# Refining a minibinder against a HicB family antitoxin

The binder covers a target surface made of a helix, neighbouring strands and their connecting loops, where acidic side chains mix with nonpolar ones. The target is the type II toxin-antitoxin system HicB family antitoxin from Conchiformibius steedae, possibly a single domain of it.

Target sequence: MDTELNIMMHHPADYTISIKREVIEGELVFVARVAELPDLEDYGSDYREAYELICETIELSQAAFIQQDNIFPMPQKYTQAKPQAAQLDYALT

Starting design: SNELLIAAYDYLEFVPQLIRAPGADAEDIRDKANEFADEVEEMVDEIDADEDSEESPEAIAARKAVYRWIAEGVLRQAERLRPIIRRRQ

Backbone model:
């Protein structure tokens, strides 16, 4: 039963995404990066396209990790927003 | 087995190198994405060929569908990247 795996997936918007306007080989490019996932990088012609592409890449990467039974990094805001609650949940489980 | 992740990271490492390469060819991104999709289909074939699998037919079909969805996603992204590389001309 794989239903619980879908519940554990994180929405791409919960990750810390940065988009920088850069010039690469003479072309203006918007480069999207993810703080939690430093290996991920996407490229768009504007901020919106770069954001849409990196969100899709996060989703695809997460699916690949789940298929390979690997733990996908969680968004930083969950580890920083509830440090005491996260420790309590860990200790009670 | 991490075959899917290994193939995915090979593609992910290639894209930044191509984007930053002088004289980059937009067809190289399409070719690399097709290579990834072909590798995924080989993995799908291996899933079907696994005589020792304890998975139900429904679980096998779902796993193959996710593999293919990932490959289709990479193909879509490659096509969106090609105009960026082509504009350098």
């Amino acid at each position: 039963m794989d239903t619980e795996l879908n519940i554990m997936m994180h929405h791409p918007a919960d990750y810390t995404i940065s988009i920088k306007r850069e010039v690469i080989e003479g072309e203006l490019v918007f480069v999207a990066r993810v703080a939690e996932l430093p290996d991920l990088e996407d490229y768009g012609s504007d901020y919106r396209e770069a954001y849409e592409l990196i969100c899709e890449t996060i989703e695809l990467s997460q699916a690949a990790f789940i298929q390979q039974d690997n733990i996908f990094p969680m968004p930083q805001k969950y580890t920083q927003a509830k440090p005491q609650a996260a420790q309590l949940d860990y200790a009670l489980t | 087995s991490n075959e899917l992740l290994i193939a995915a990271y090979d593609y992910l490492e290639f894209v930044p190198q191509l984007i930053r390469a002088p004289g980059a060819d937009a067809e190289d991104i399409r070719d690399k994405a097709n290579e990834f999709a072909d590798e995924v289909e080989e993995m799908v074939d291996e899933i079907d060929a696994d005589e020792d699998s304890e998975e139900s037919p429904e679980a096998i079909a779902a796993r193959k569908a996710v593999y293919r969805w990932i490959a289709e996603g990479v193909l879509r992204q490659a096509e969106r990247l090609r105009p960026i590389i082509r504009r350098r001309q």

The 89-residue minibinder meets this surface mainly through its first and third helices. All structures and outcomes here come from prediction, not from measurement. Each step alters the working design, the best so far, and is compared with it. Changed residues belong to the binder, and the partners they contact belong to the target.

## 1. R63Y+V66I

Binder Arg63 and Val66, in helix 3, both rest against target Gln67. The pair of changes is predicted to be strongly deleterious. No reliable complex emerges, so contacts cannot show whether the lost charge or the added bulk matters.

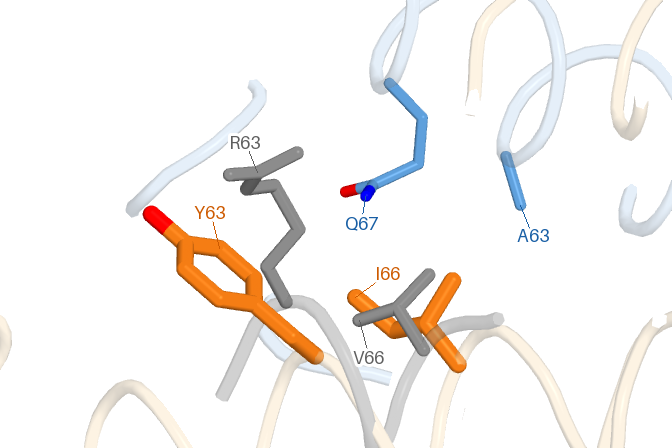
R63Y and V66I beside target Ala63 and Gln67, with old side chains gray, new ones orange and target residues blue. Throughout, dashed lines are the polar contacts of just the one model drawn; the text counts only contacts that most of the models share.

## 2. V15M+P16M+R80V

In helix 1, Val15 contacts target Tyr43, and Pro16 grazes Glu41 and Tyr43. Arg80, in helix 3, lies against Leu53. Predicted affinity decreases sharply, and the binder's placement becomes uncertain. Removing a positive charge near the target's glutamates may contribute.

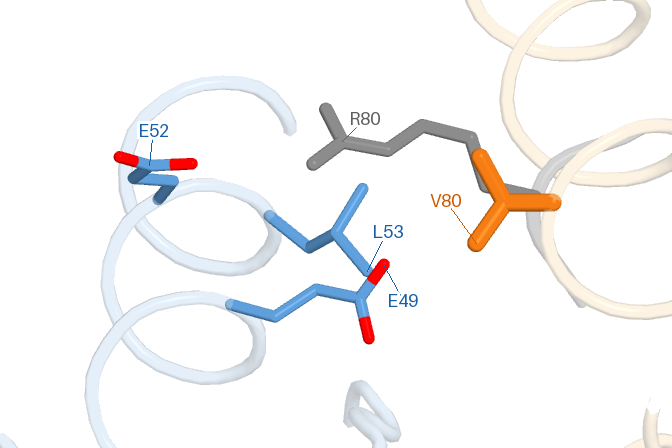
R80V, overlaid on the earlier pose, with target Glu49, Glu52 and Leu53.

## 3. L5I+Y9F

Leu5, early in helix 1, sits among target Ala64, Phe65, Gln68 and Asn70, while Tyr9 touches Asp39 and Phe65. The variant comes out ahead in the prediction and becomes the working design. Ile5 keeps the same partners. Phe9 trades Asp39 for Leu40 and Ser61, retaining Phe65, and a ring without a hydroxyl may suit this largely nonpolar patch. The gain comes despite binder Glu13 approaching the like-charged Asp39.

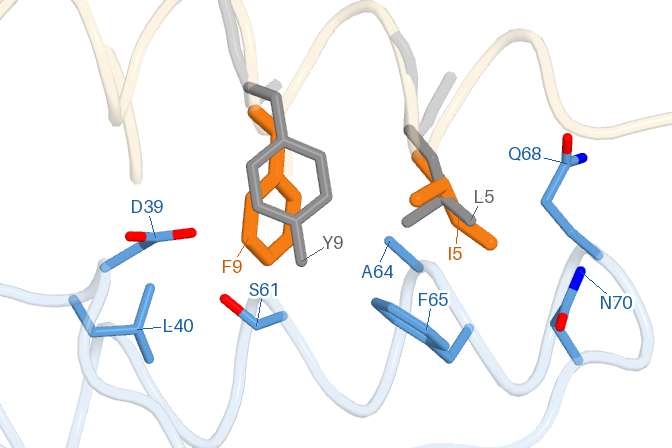
L5I and Y9F with target Asp39, Leu40, Ser61, Ala64, Phe65, Gln68 and Asn70.

## 4. E3I+W69F+L81I

Glu3 makes a backbone hydrogen bond to target Gln68. In helix 3, Trp69 covers Glu59, Leu60 and Ala63, and Leu81 meets Tyr43. The result is a far poorer predicted binder, without a dependable pose. A smaller ring at 69 might cover the target helix less well, though that change is not isolated.

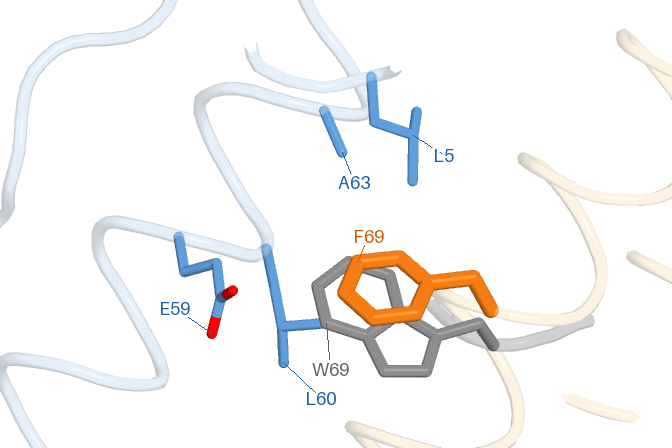
W69F with target Leu5, Glu59, Leu60 and Ala63.

## 5. Q77Y+R87A

In the working design, Gln77 hydrogen-bonds to target Asp42, and Arg87 forms a salt bridge with Glu27. This variant falls far behind in the prediction, and its binding mode is unresolved. Alanine cannot keep the salt bridge, and tyrosine may be too large for the glutamine's place.

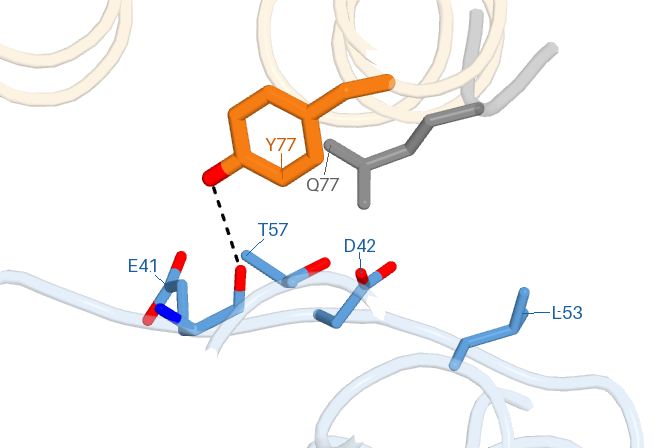
Q77Y with target Glu41, Asp42, Leu53 and Thr57.

## 6. R63Y+R87K

Arg63 now only brushes target Gln67, while Arg87 pairs with Glu27. A much weaker binder is expected, and no trustworthy pose is found. Lysine preserves the charge at 87, so charge there is not enough. R63Y, shared with step 1, is also a suspect.

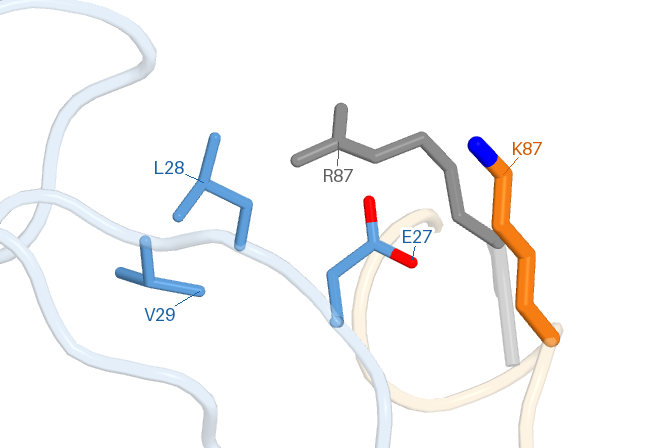
R87K with target Glu27, Leu28 and Val29.

## 7. E3D+L4F+R20Y

Glu3 and Leu4 make backbone hydrogen bonds to target Gln68, and Leu4 also touches Ala64 and Gln67. Arg20, late in helix 1, contacts Ile24 and pairs with Glu41, close to the like-charged Arg33. Predicted affinity decreases steeply, leaving no credible complex. The lost salt bridge or crowding at position 4 could be responsible.

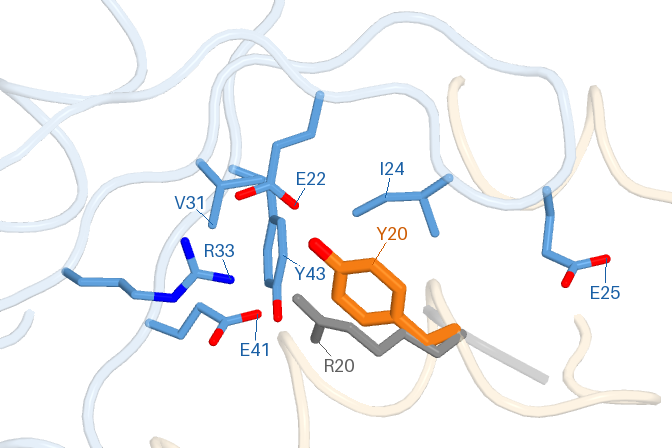
R20Y, overlaid on the earlier pose, with target Glu22, Ile24, Arg33, Glu41 and Tyr43.

## 8. L81Y+R88L

Late in helix 3, Leu81 leans on target Tyr43 and Arg88 on Glu25. The changes are predicted to be beneficial, and both are carried forward. Tyr81 lies against Asp42 and Leu53 and hydrogen-bonds to Asp42, apparently suiting a spot that is part polar and part nonpolar. Leu88 reaches Ile24 and Glu27. Elsewhere, binder Arg20 gains a salt bridge with Glu22, and binder Glu13 is no longer near Asp39.

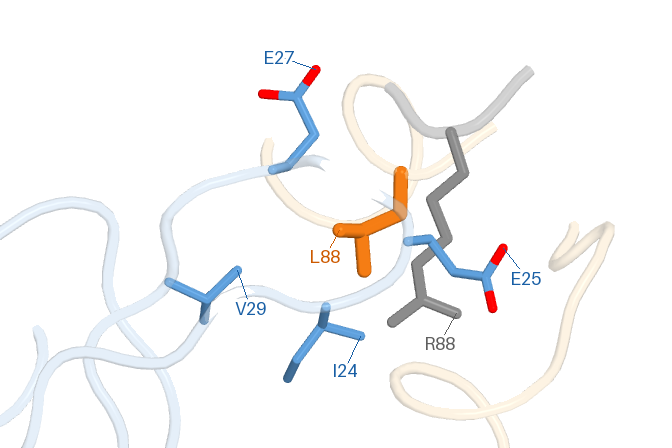
R88L with target Ile24, Glu25, Glu27 and Val29.

## 9. S1Q+V66Y

Ser1, at the binder's N-terminus, makes a backbone hydrogen bond to target Gln68, and Val66 touches target Leu5 and Gln67. The variant is a poorer predicted binder. Gln1 keeps the bond, and Tyr66 adds one to the backbone of Ala63. However, binder Val15, Pro16 and Arg20 all lose contact with Tyr43, suggesting that a local gain shifts the binder at a cost elsewhere.

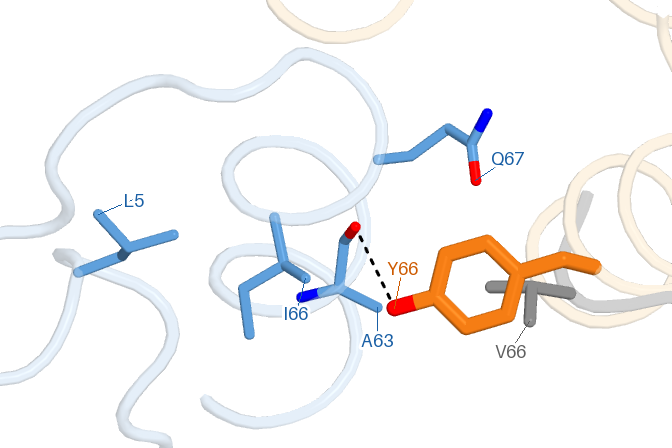
V66Y with target Leu5, Ala63, Ile66 and Gln67.

## 10. I5Y+I19R+R80T

Ile5 occupies the patch around target Phe65, and Ile19 contacts Tyr43. Arg80 rests on Leu53 and forms salt bridges with Glu49 and Glu52. The combination is predicted to be highly deleterious and yields no settled pose. As in step 2, a short neutral residue replaces Arg80, plausibly giving up useful charge pairing, but either helix 1 change could also hurt.

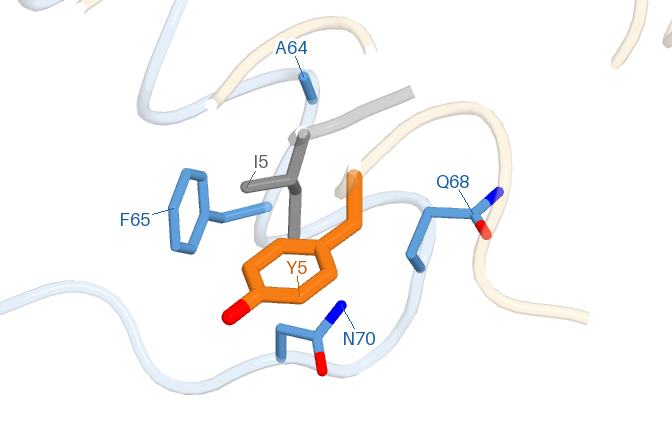
I5Y with target Ala64, Phe65, Gln68 and Asn70.

## 11. E3D+I5F+R63W

Glu3 and Ile5 make backbone hydrogen bonds to target Gln68, and Arg63 lies at the fringe of Gln67. The variant comes out far behind in the prediction. Phe5 retains the isoleucine's partners, and Trp63 stays peripheral. Asp3 loses its bond, as do binder Ser1 to Gln68 and Asn2 to Asn70, so a loosened N-terminus is a likely contributor.

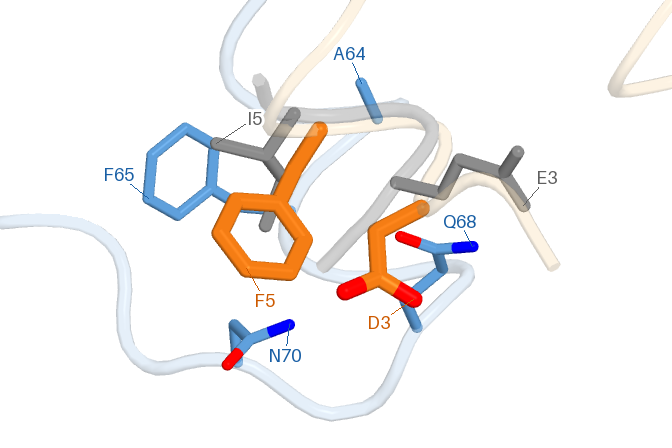
I5F and E3D with target Ala64, Phe65, Gln68 and Asn70.

## 12. A62I+I70F

In helix 3, Ala62 scarcely reaches target Asp2, whereas Ile70 sits against Ala63 and Ala64. Predicted affinity decreases greatly, and the binder cannot be placed with confidence. Both changes add bulk, and a rigid ring may fit poorly against the target's alanines.

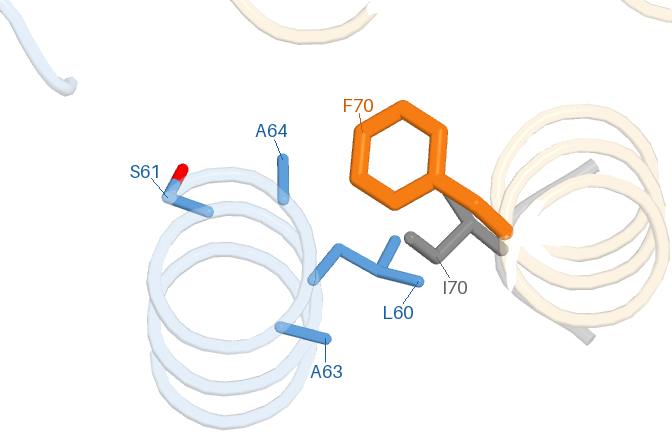
I70F with target Leu60, Ser61, Ala63 and Ala64.

## 13. I5K+Y67N+R87L

Ile5 lies against target Ala64 and Phe65, and Tyr67 against Gln67. Arg87 contacts Glu27 and hydrogen-bonds to Ser45. This is expected to be a far weaker binder, with no reliable pose. Lysine would bring charge to a largely nonpolar patch, and the other changes remove an aromatic contact and a hydrogen bond donor. Any of these might account for the drop.

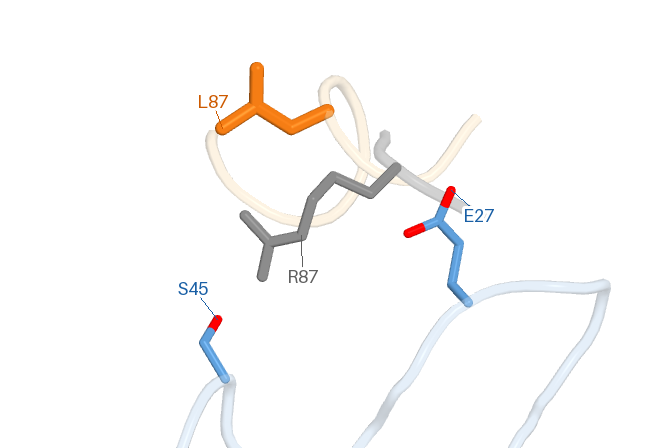
R87L, overlaid on the earlier pose, with target Glu27 and Ser45.

## 14. F9I+I70M+I84L

Phe9 touches target Leu40 and Phe65, Ile70 touches Ala63 and Ala64, and Ile84 touches Tyr43 and Gly44. The set is predicted to be neutral and is not adopted. Ile9 has no stable partner, while Met70 extends to Leu60 and Leu84 to Val29. Gains along helix 3 may offset the loss on helix 1.

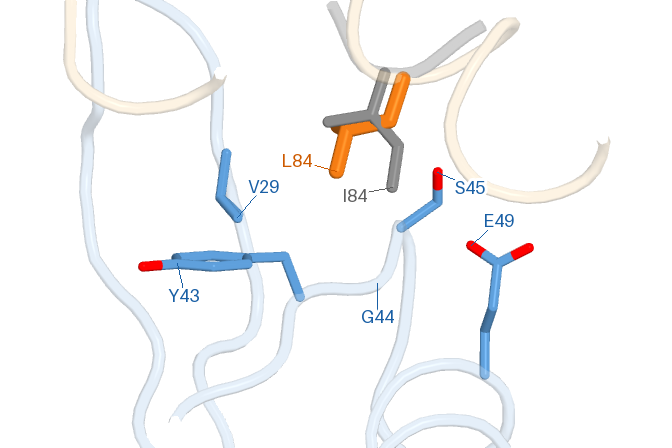
I84L with target Val29, Tyr43, Gly44, Ser45 and Glu49.

## 15. P22E+Y81F

Pro22, in the loop after helix 1, skims target Glu25. Tyr81 hydrogen-bonds to Asp42 and rests on Leu53. The prediction puts this variant far behind. Glu22 now sits against the like-charged Glu25, and Phe81, lacking the hydroxyl, contacts Tyr43 instead. Binder Arg87 and Leu88 also lose Ser45 and Ile24, respectively. Repulsion and the missing hydrogen bond are both plausible causes.

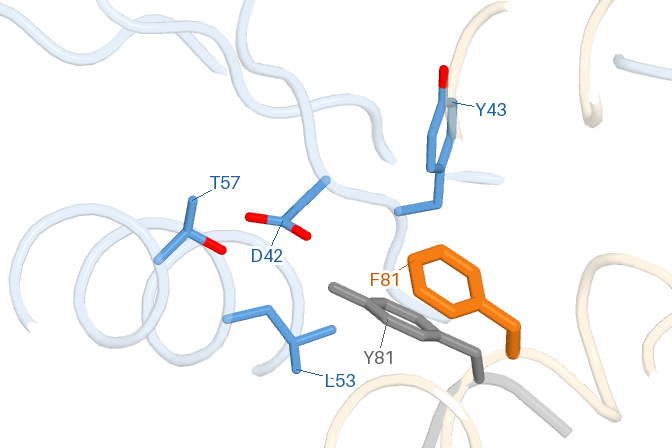
Y81F with target Asp42, Tyr43, Leu53 and Thr57.

## 16. R20L+Y81Q+I84F

Arg20 pairs with target Glu22 and Glu41 and hydrogen-bonds to Tyr43. Tyr81 engages Asp42 and Leu53, and Ile84 lies over Tyr43 and Gly44. The changes are predicted to be severely deleterious, and the pose is uncertain. Losing the salt bridges and the tyrosine ring while enlarging residue 84 probably disturbs the fit against the target's strands.

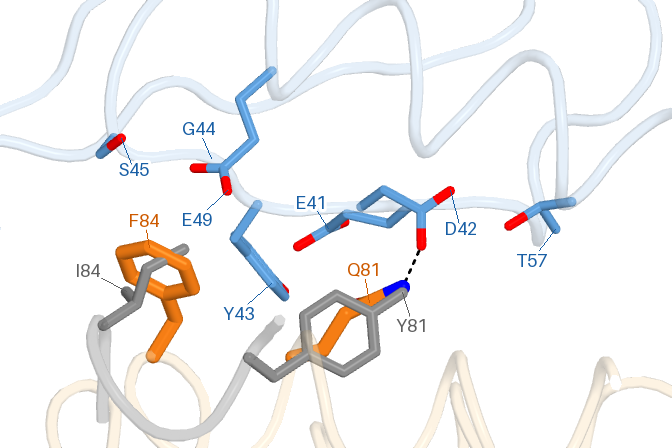
I84F and Y81Q with target Glu41, Asp42, Tyr43, Gly44 and Thr57.

## 17. E3R+L12Y+P16K

Along helix 1, Glu3 makes its backbone bond to target Gln68, Leu12 touches Thr57, and Pro16 touches Tyr43. Predicted affinity increases, and the variant becomes the working design. Arg3 and Tyr12 keep the old contacts, while Lys16 hydrogen-bonds to the backbone of Asp39 and lies against Glu41. Binder Ile19 gains Ile24, though Arg20 loses its bond to Tyr43. Added positive charge may suit the acidic target, and replacing proline may steady the helix.

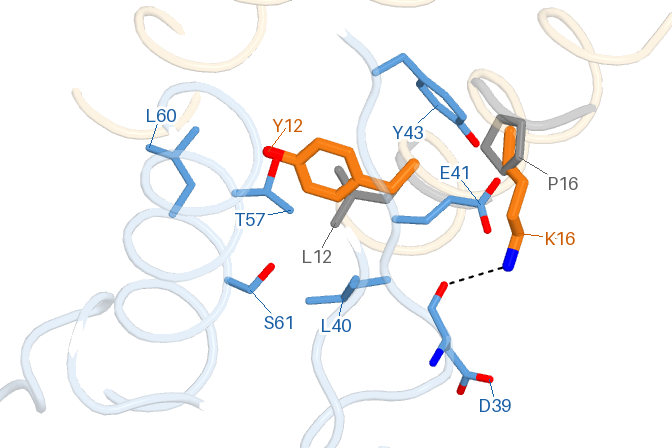
L12Y and P16K with target Asp39, Leu40, Glu41, Tyr43 and Thr57.

## The resulting design

The best design, from step 17, carries E3R+L5I+Y9F+L12Y+P16K+L81Y+R88L. It is a far better predicted binder than the start, with a confidently modelled interface.

Final design: SNRLIIAAFDYYEFVKQLIRAPGADAEDIRDKANEFADEVEEMVDEIDADEDSEESPEAIAARKAVYRWIAEGVLRQAERYRPIIRRLQ

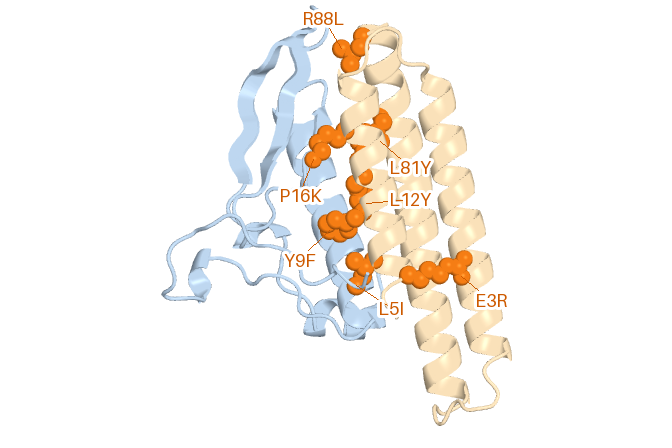
The final complex, with the target pale blue, the binder pale orange and side chains that differ from the start as orange spheres.

## What the target wants from a binder

Every step combines changes, so these preferences are inferences. Against the target helix, the predictions favor nonpolar binder side chains: Leu4 and Ile5 near Ala64, Phe9 on Phe65, Trp69 over Leu60, and isoleucine or methionine at 70. Backbone hydrogen bonds from the binder's N-terminus to target Gln68 anchor this end.

Toward the strands, they favor binder Val15, Ile19, Leu88 and isoleucine or leucine at 84 over the patch around target Ile24 and Tyr43. Binder Tyr81 offers a ring to Leu53 and a hydroxyl to Asp42, and Gln77 hydrogen-bonds to Thr57. Basic residues complement the target's acids: Lys16 and Arg20 near Glu41, Arg80 near Glu49, Glu52 and Glu56, and Arg87 near Glu27.

The predictions disfavor combinations that put aromatic rings at binder positions 4, 5, 63, 66, 70 or 84, replace Arg20, Arg80, Tyr81 or Arg87, or set an acidic side chain beside target Glu25.